# Nanobody mutations at a helical site on a CPCC domain protein

A helical surface that mixes small hydrophobic side chains with charged ones poses two chemical problems. Its alanines and valines offer only shallow relief to pack against, while its glutamates and arginines are costly to take out of water unless a polar partner is available. The target here, a cysteine-rich CPCC domain-containing protein from Xanthomonadales, presents such a surface to a 115-residue nanobody (VHH). The effect of each mutation is inferred from modelling, so structures and outcomes alike are computed, not measured.

Target sequence: MGWFDRLGKPRKVPHWRQFRDRFFCPCCDLPTLRSRGSFGICTICFWEDDGQDSADADEVRGGPNHDYSLTEARRNFAAHRTLYRPEDRRAFARKMERDAHKVVVIAALRRALQSNSLDDWAAAQQAKAEFDTAILGDAQ

Starting nanobody: QVQLQESGGGLVQAGGSLRLSCAASGSISSTHLMTWYRQAPGKQREWVATMNSNGFKVYASSVEGRFTLSRDNAKNTVYLQMNSLKPEDTAVYYCNLQLGIDSYWGQGTQVTVSS

In silico complex, binder last:
Amino acid sequence: MGWFDRLGKPRKVPHWRQFRDRFFCPCCDLPTLRSRGSFGICTICFWEDDGQDSADADEVRGGPNHDYSLTEARRNFAAHRTLYRPEDRRAFARKMERDAHKVVVIAALRRALQSNSLDDWAAAQQAKAEFDTAILGDAQ
Amino acid sequence: QVQLQESGGGLVQAGGSLRLSCAASGSISSTHLMTWYRQAPGKQREWVATMNSNGFKVYASSVEGRFTLSRDNAKNTVYLQMNSLKPEDTAVYYCNLQLGIDSYWGQGTQVTVSS
């Protein structure tokens, strides 16, 4: 789907969920994105945000998320904390250390959502930043 | 280079307590992740608990409420206080330190909980 619907009208932009200065990733449902529809990568689940959401979740777009639909990505995240199937070479080696780090970040974000406190949000953002740094180092 | 040394394991009766220590030698950056794992005979290594550099702590559901992480920054040591121990807690306990891209493991300490 491009910028316009089939009737030539501008595509209606949904009211995307936010928490503080972040938008929720449509795959993992955590407030990890700085914007929606801008092709940002959520480092928690690795979904690249092309604007897909619940209304077209079953569609396989063939873009930055390859042969994954959002529906499948959500199921994979629930099972394995990543959008990828376990056999996908793009999943990177799943190390116990990376998974332990993800659990901390996910828990910190969820605690911030529950408490709605500035201190919990700051702690979650620091944990996310540390994780992002570790992910970049692993890719090298 | 960092070396980790676990201590505090041993034999204890069910319902008892143990305090494990993981002491790190060398320079530890302000950004780090300390994790305890355990491995019972014939089973895969299992995540137990993690503490990040800000002191945020997360526990596996099987140990939450019974195990507590703490840290002594002056000694570069993380502790795992294990209360209300059960026979199923029997395992070799390993600590892991992540410093950016580097990962360090201790040699493990045996915890045996008898009925």

Residues are numbered sequentially along each chain, not by an antibody numbering scheme. In the starting complex, the nanobody's CDR2 and framework W47 lie against the target stretch from V103 to R111. Framework residues Y37, R45 and W105 meet target M96 and E97, CDR1 touches target H101 and E130, and CDR3 reaches target E97 and G137. Each trial mutates the best design so far, called the template, and is compared with it.

## CDR3 and CDR2 along the target helices

In trial 1, S to I at position 103 in CDR3 is predicted to be beneficial. The serine hydrogen-bonds to target E97, whereas the isoleucine packs against target R94, E97 and R98. Nanobody Q98 also gains a hydrogen bond to target R98. Arginine and glutamate carry methylene groups beneath their charged tips, and covering these appears to be worth more than the serine's hydrogen bond. This variant becomes the template.

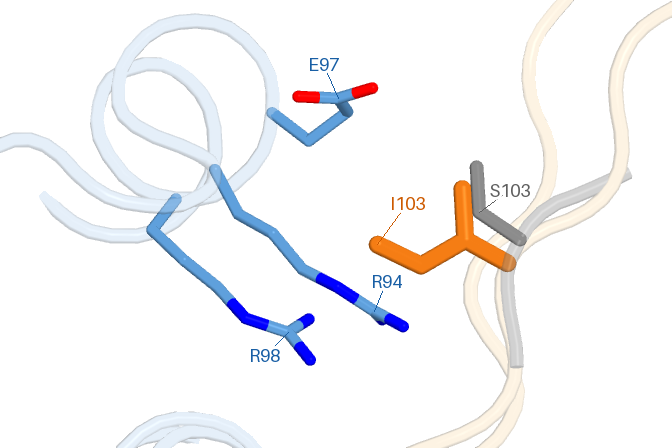
S to I at position 103 beside target R94, E97 and R98, with the old side chain in gray, the new one in orange and target residues in blue. Only one of the repeated predictions is pictured each time, with dashes for its possible hydrogen bonds; the description keeps to bonds found in a majority of the models.

Trial 2 changes N to Y at position 52 in CDR2, and the predicted effect is strongly deleterious. The asparagine packs against target V104. With tyrosine, the nanobody cannot be placed reliably on the target, so there are no new contacts to interpret. A large ring may be hard to accommodate this close to the helix, although that is only an inference. The template keeps N52.

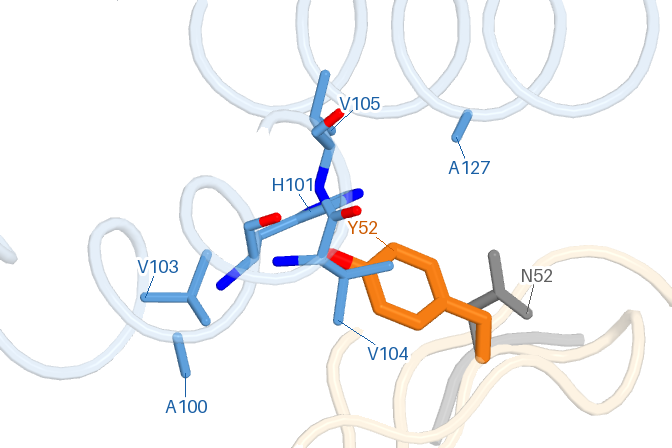
N to Y at position 52, with the variant laid onto the earlier design's pose near target A100, H101, V103, V104 and A127.

V to I at position 58, also in CDR2, is predicted to be strongly deleterious in trial 3. The valine rests on target V103 and V104, and the isoleucine variant has no dependable binding pose. The two side chains differ by a single methylene group, which suggests that this hydrophobic contact has little room to spare. V58 is retained.

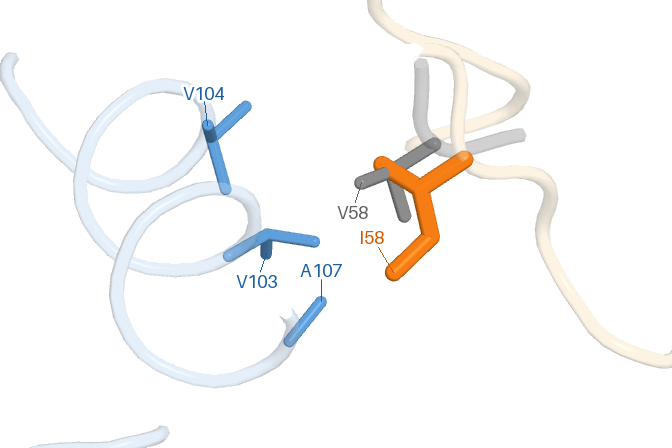
V to I at position 58 near target V103, V104 and A107.

Trial 4 replaces I with R at position 101 in CDR3, a mutation predicted to be beneficial. The isoleucine packs on target A134 and G137, while the arginine touches only G137, and both make a backbone hydrogen bond to target R94. Elsewhere, nanobody S53 gains a hydrogen bond to target E130 as nanobody T31 loses contact with it. Arginine may suit a partly exposed position because its stem can pack while its tip stays in water, but it forms no salt bridge, and its own contacts do not explain the gain. R101 joins I103 in the template.

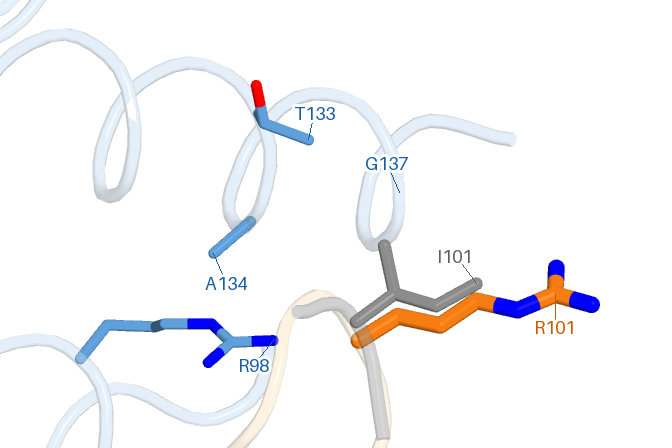
I to R at position 101 near target R98, T133, A134 and G137.

## The patch around target V104 and the CDR3 loop

Trial 5 combines T to I at position 50 in CDR2 with G to L at position 100 in CDR3, and the pair is predicted to be beneficial. T50 touches only target V104, whereas I50 spreads over target A100, V103 and V104, replacing a hydroxyl with hydrocarbon against a nonpolar patch. L100 merely grazes target A134, and the backbone hydrogen bond from the glycine to target R98 disappears.

Nearby, nanobody F56 gains contact with target V104 and nanobody H32 with target E130, while nanobody R101 loses its backbone bond to target R94. This trial alone cannot divide the credit between the mutations, and both are carried into the template.

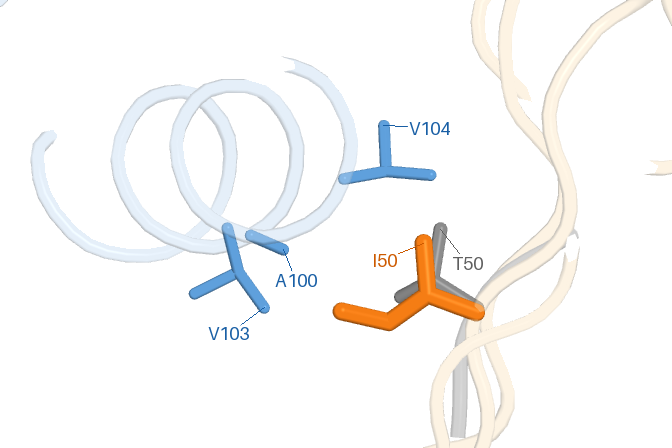
T to I at position 50 against target A100, V103 and V104.

In trial 6, I to T at position 50 together with N to V at position 52 is predicted to be strongly deleterious. In the template, both positions pack on target V104, and I50 also covers target A100 and V103. The double mutant yields no trustworthy pose, so the loss cannot be traced to either side chain. Neither mutation is kept.

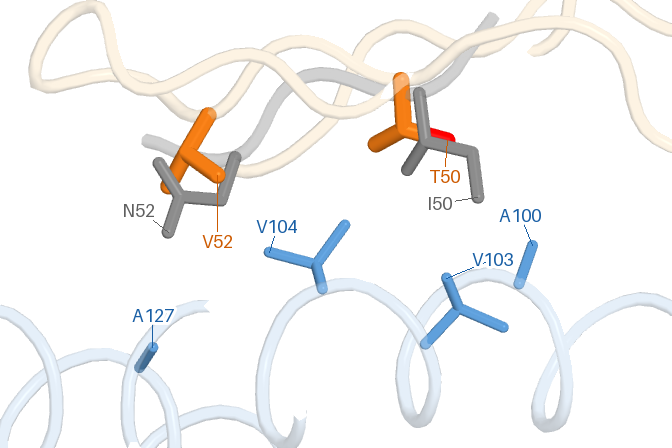
I to T at position 50 and N to V at position 52 near target A100, V103, V104 and A127.

Trial 7 makes I to T at position 50 alone, with a strongly deleterious predicted result. The threonine holds on to target V104 but no longer reaches A100 or V103, and nanobody F56 also loses V104. The return of the backbone hydrogen bond from nanobody R101 to target R94 does not compensate. The isolated reversion indicates that the larger, fully nonpolar side chain matters on this patch, and I50 stays.

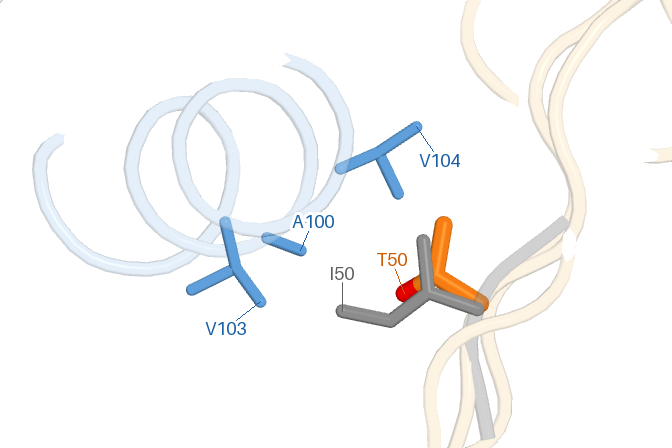
I to T at position 50 against target A100, V103 and V104.

L to G at position 100 is predicted to be neutral in trial 8. The leucine only brushes target A134, and the glycine makes no persistent contact, so little is given up. Together with trial 7, this points to I50 as the source of the gain in trial 5. With no improvement to adopt, the template keeps L100.

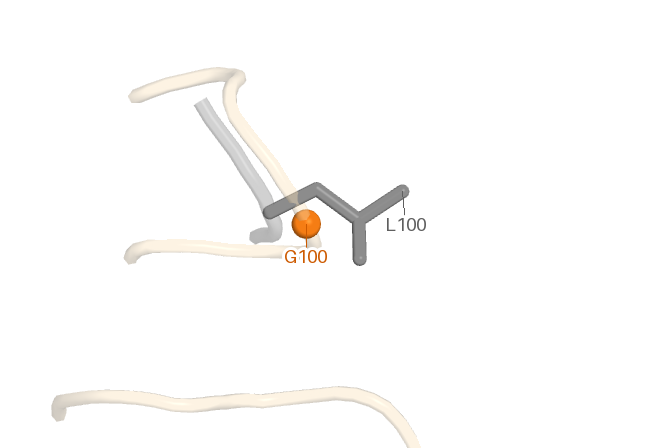
L to G at position 100, with no target residue close enough to be drawn.

For trial 9, N to V at position 52 is made alone and is predicted to be strongly deleterious. The valine packs on target V104 as the asparagine does, but its neighbors lose contacts: nanobody F56 and V58 both leave V104, and nanobody S53 no longer hydrogen-bonds to target E130. In this template, a side chain branched close to the backbone may shift how CDR2 sits on the helix. The mutation is discarded.

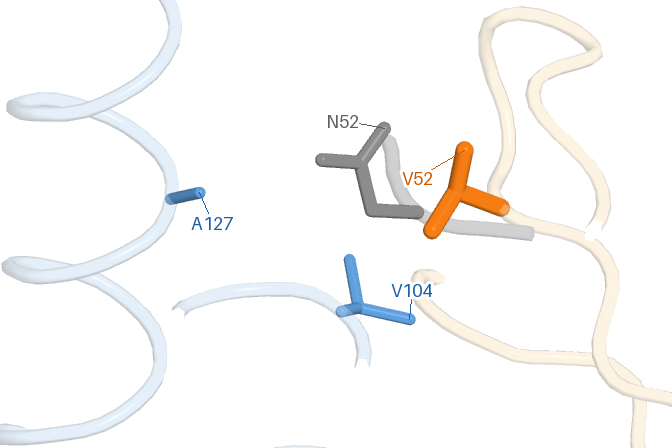
N to V at position 52 near target V104 and A127.

Trial 10 pairs T to R at position 31 in CDR1 with I to T at position 50, and the prediction is strongly deleterious. Neither threonine nor arginine at position 31 makes a lasting contact here. T50 again touches only target V104, nanobody F56 loses that residue, and nanobody H32 loses target E130. The result resembles trial 7, so the weaker packing at position 50 is probably enough to account for it. The template is unchanged.

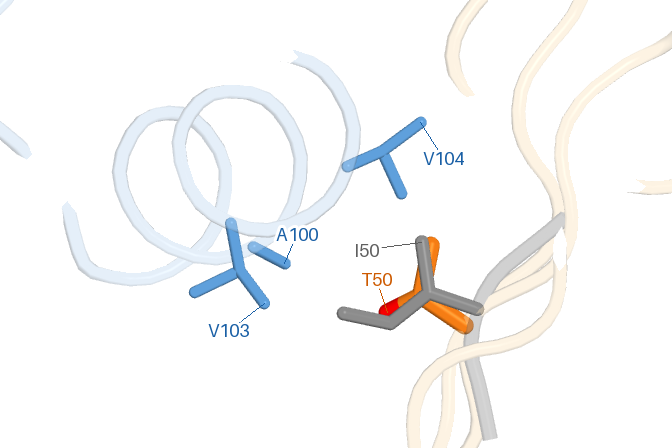
I to T at position 50, one of this trial's mutations, near target A100, V103 and V104.

## The polar rim at target Q126 and E130 and neighboring contacts

In trial 11, S to F at position 53 in CDR2 and R to L at position 101 are together predicted to be deleterious. The phenylalanine packs on target Q126 and E130 but cannot supply the serine's hydrogen bond to E130. In the current template, R101 lies against target A134 and G137, while the leucine reaches only G137. Covering a carboxylate without a donor and reducing the CDR3 packing are both plausible costs, and the trial does not separate them. Neither mutation is adopted.

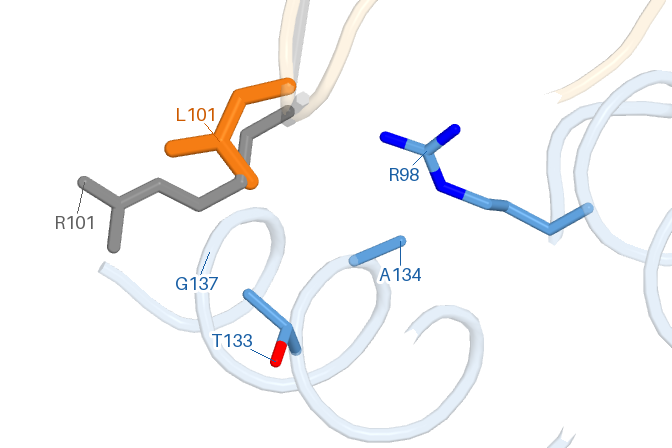
R to L at position 101 near target R98, T133, A134 and G137.

N to V at position 52 with L to G at position 100, in trial 12, is predicted to be neutral. V52 now packs on target A127 as well as V104, and G100 skims target A134 much as the leucine does. Nanobody S53 gains a hydrogen bond to target Q126, nanobody N54 gains one to the backbone of target A123, and nanobody I103 adds contact with target R98. Nanobody V58 loses target V103.

The valine that is costly in trial 9 is therefore tolerated alongside G100. A more flexible CDR3 may let the nanobody settle differently, so the effect at position 52 seems to depend on context. The template stays as it is.

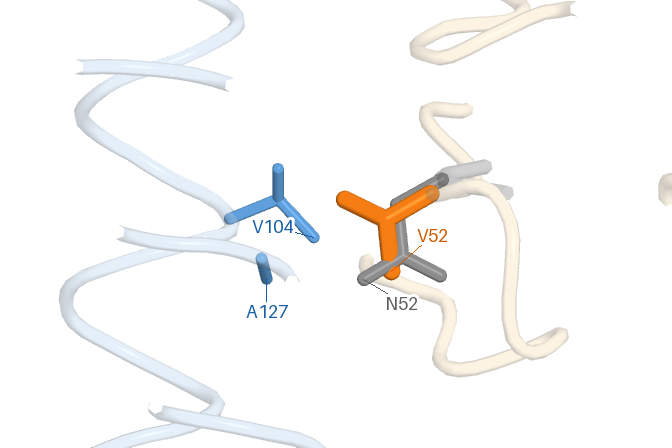
N to V at position 52, one of this trial's mutations, beside target V104 and A127.

Trial 13 combines T to R at position 31 with L to G at position 100, and its predicted effect is neutral. Where T31 has no stable contact, R31 packs on target Q126 and E130, hydrogen-bonds to Q126 and forms a salt bridge with E130. G100 lightly touches target R98 and A134, nanobody I103 gains target R98, and nanobody H32 loses target E130. An exposed salt bridge competes with water, and this one may simply replace the histidine contact. Since the arginine also fails to engage in trial 10, it seems an unreliable anchor. The pair is not carried forward.

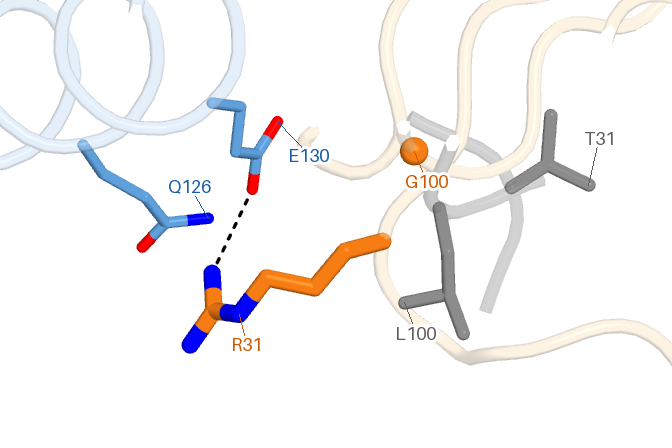
T to R at position 31 and L to G at position 100, with the old binder laid onto the new pose and target Q126 and E130 drawn.

Trial 14, with H to N at position 32 in CDR1 and R to W at position 101, is predicted to be deleterious. The asparagine gives up the histidine's packing on target E130, although nanobody T31 moves into contact there. The tryptophan keeps target A134 and G137, adds T133 and hydrogen-bonds to its backbone, while nanobody F56 loses target V104. The added contacts at the edge may come at the expense of central packing, but neither mutation can be blamed individually. H32 and R101 remain.

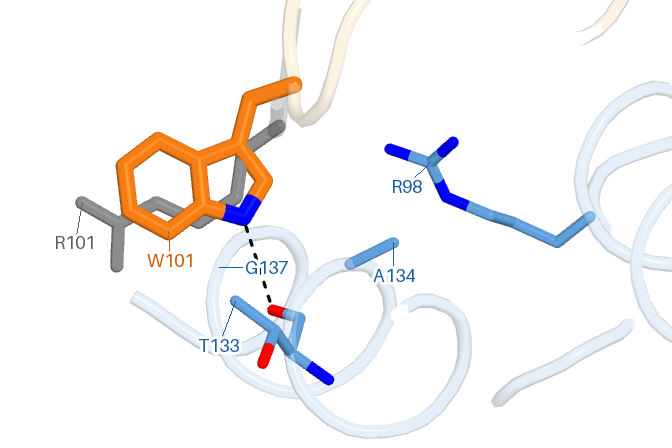
R to W at position 101 near target R98, T133, A134 and G137.

A strongly deleterious effect is predicted in trial 15 for S to D at position 53. The serine hydrogen-bonds to target E130, whereas the aspartate places a negative charge beside that carboxylate. Nanobody T31 replaces H32 against E130, and nanobody F56 loses target V104. Charge repulsion is the likely cause, compounded by the loss of a hydrogen bond that the phenylalanine of trial 11 also lacks. The template retains S53.

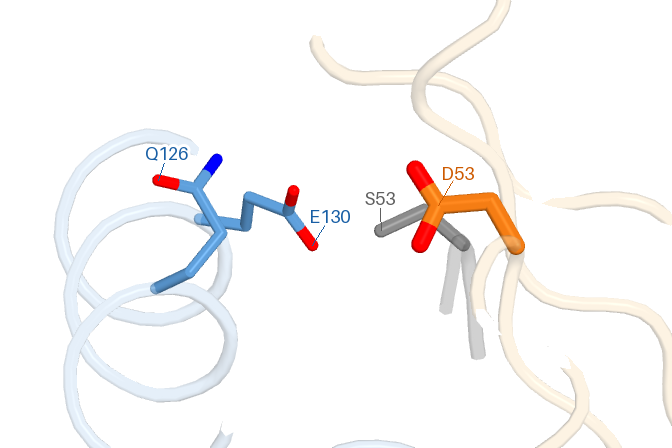
S to D at position 53 beside target Q126 and E130.

In trial 16, L to V at position 33 in CDR1 is predicted to be strongly deleterious. The leucine packs on target A100 and H101, and the shorter valine reaches only H101. Nanobody Q98 gains contact with target H101, nanobody L100 with target T133, and nanobody T31 takes over from H32 at target E130. These adjustments apparently do not make up for the space left over target A100. L33 is kept.

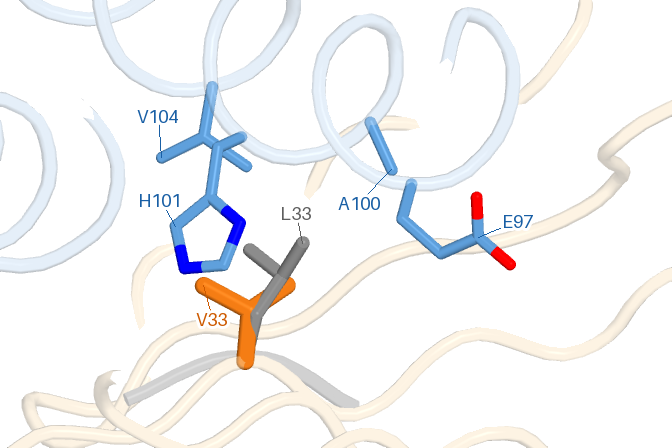
L to V at position 33 near target E97, A100, H101 and V104.

## The assembled interface

The best design overall is the template established in trial 5. It carries T to I at position 50, G to L at position 100, I to R at position 101 and S to I at position 103. It is predicted to be a large improvement on the starting nanobody, and its interface is modelled with confidence.

Final nanobody: QVQLQESGGGLVQAGGSLRLSCAASGSISSTHLMTWYRQAPGKQREWVAIMNSNGFKVYASSVEGRFTLSRDNAKNTVYLQMNSLKPEDTAVYYCNLQLLRDIYWGQGTQVTVSS

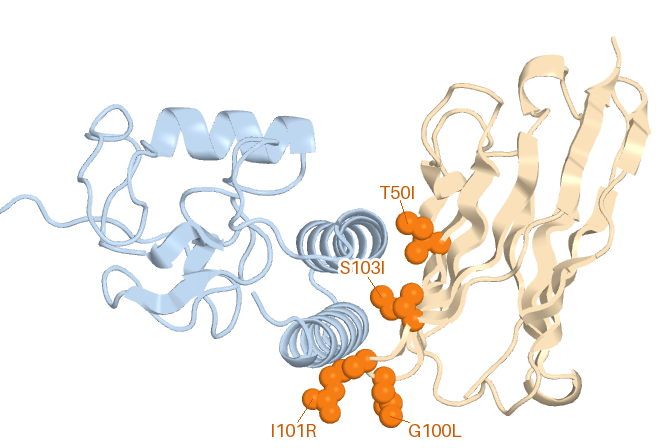
The whole final complex, with the target in pale blue, the nanobody in pale orange and the side chains that differ from the start as orange spheres.

The predictions favor closely fitted hydrophobic side chains over target A100, H101, V103 and V104. On the nanobody, this means leucine at 33, isoleucine at 50 and valine at 58, supported by W47 and F56. Asparagine is the safest residue tried at 52, where valine is tolerated only alongside G100. Framework Y37, R45 and W105, with CDR3 Q98, hold the region around target M96 and E97, although these positions are not varied.

Toward the edges, the predictions favor isoleucine at nanobody position 103 against target R94 and E97, arginine at 101 near target A134 and G137, and a small hydrogen-bond donor at 53 facing target E130. Position 100 accepts leucine or glycine, and a salt bridge from position 31 brings no evident gain. They disfavor shortening the side chain at 33 or 50, enlarging it at 58, placing tyrosine at 52, and bringing a negative charge next to target E130.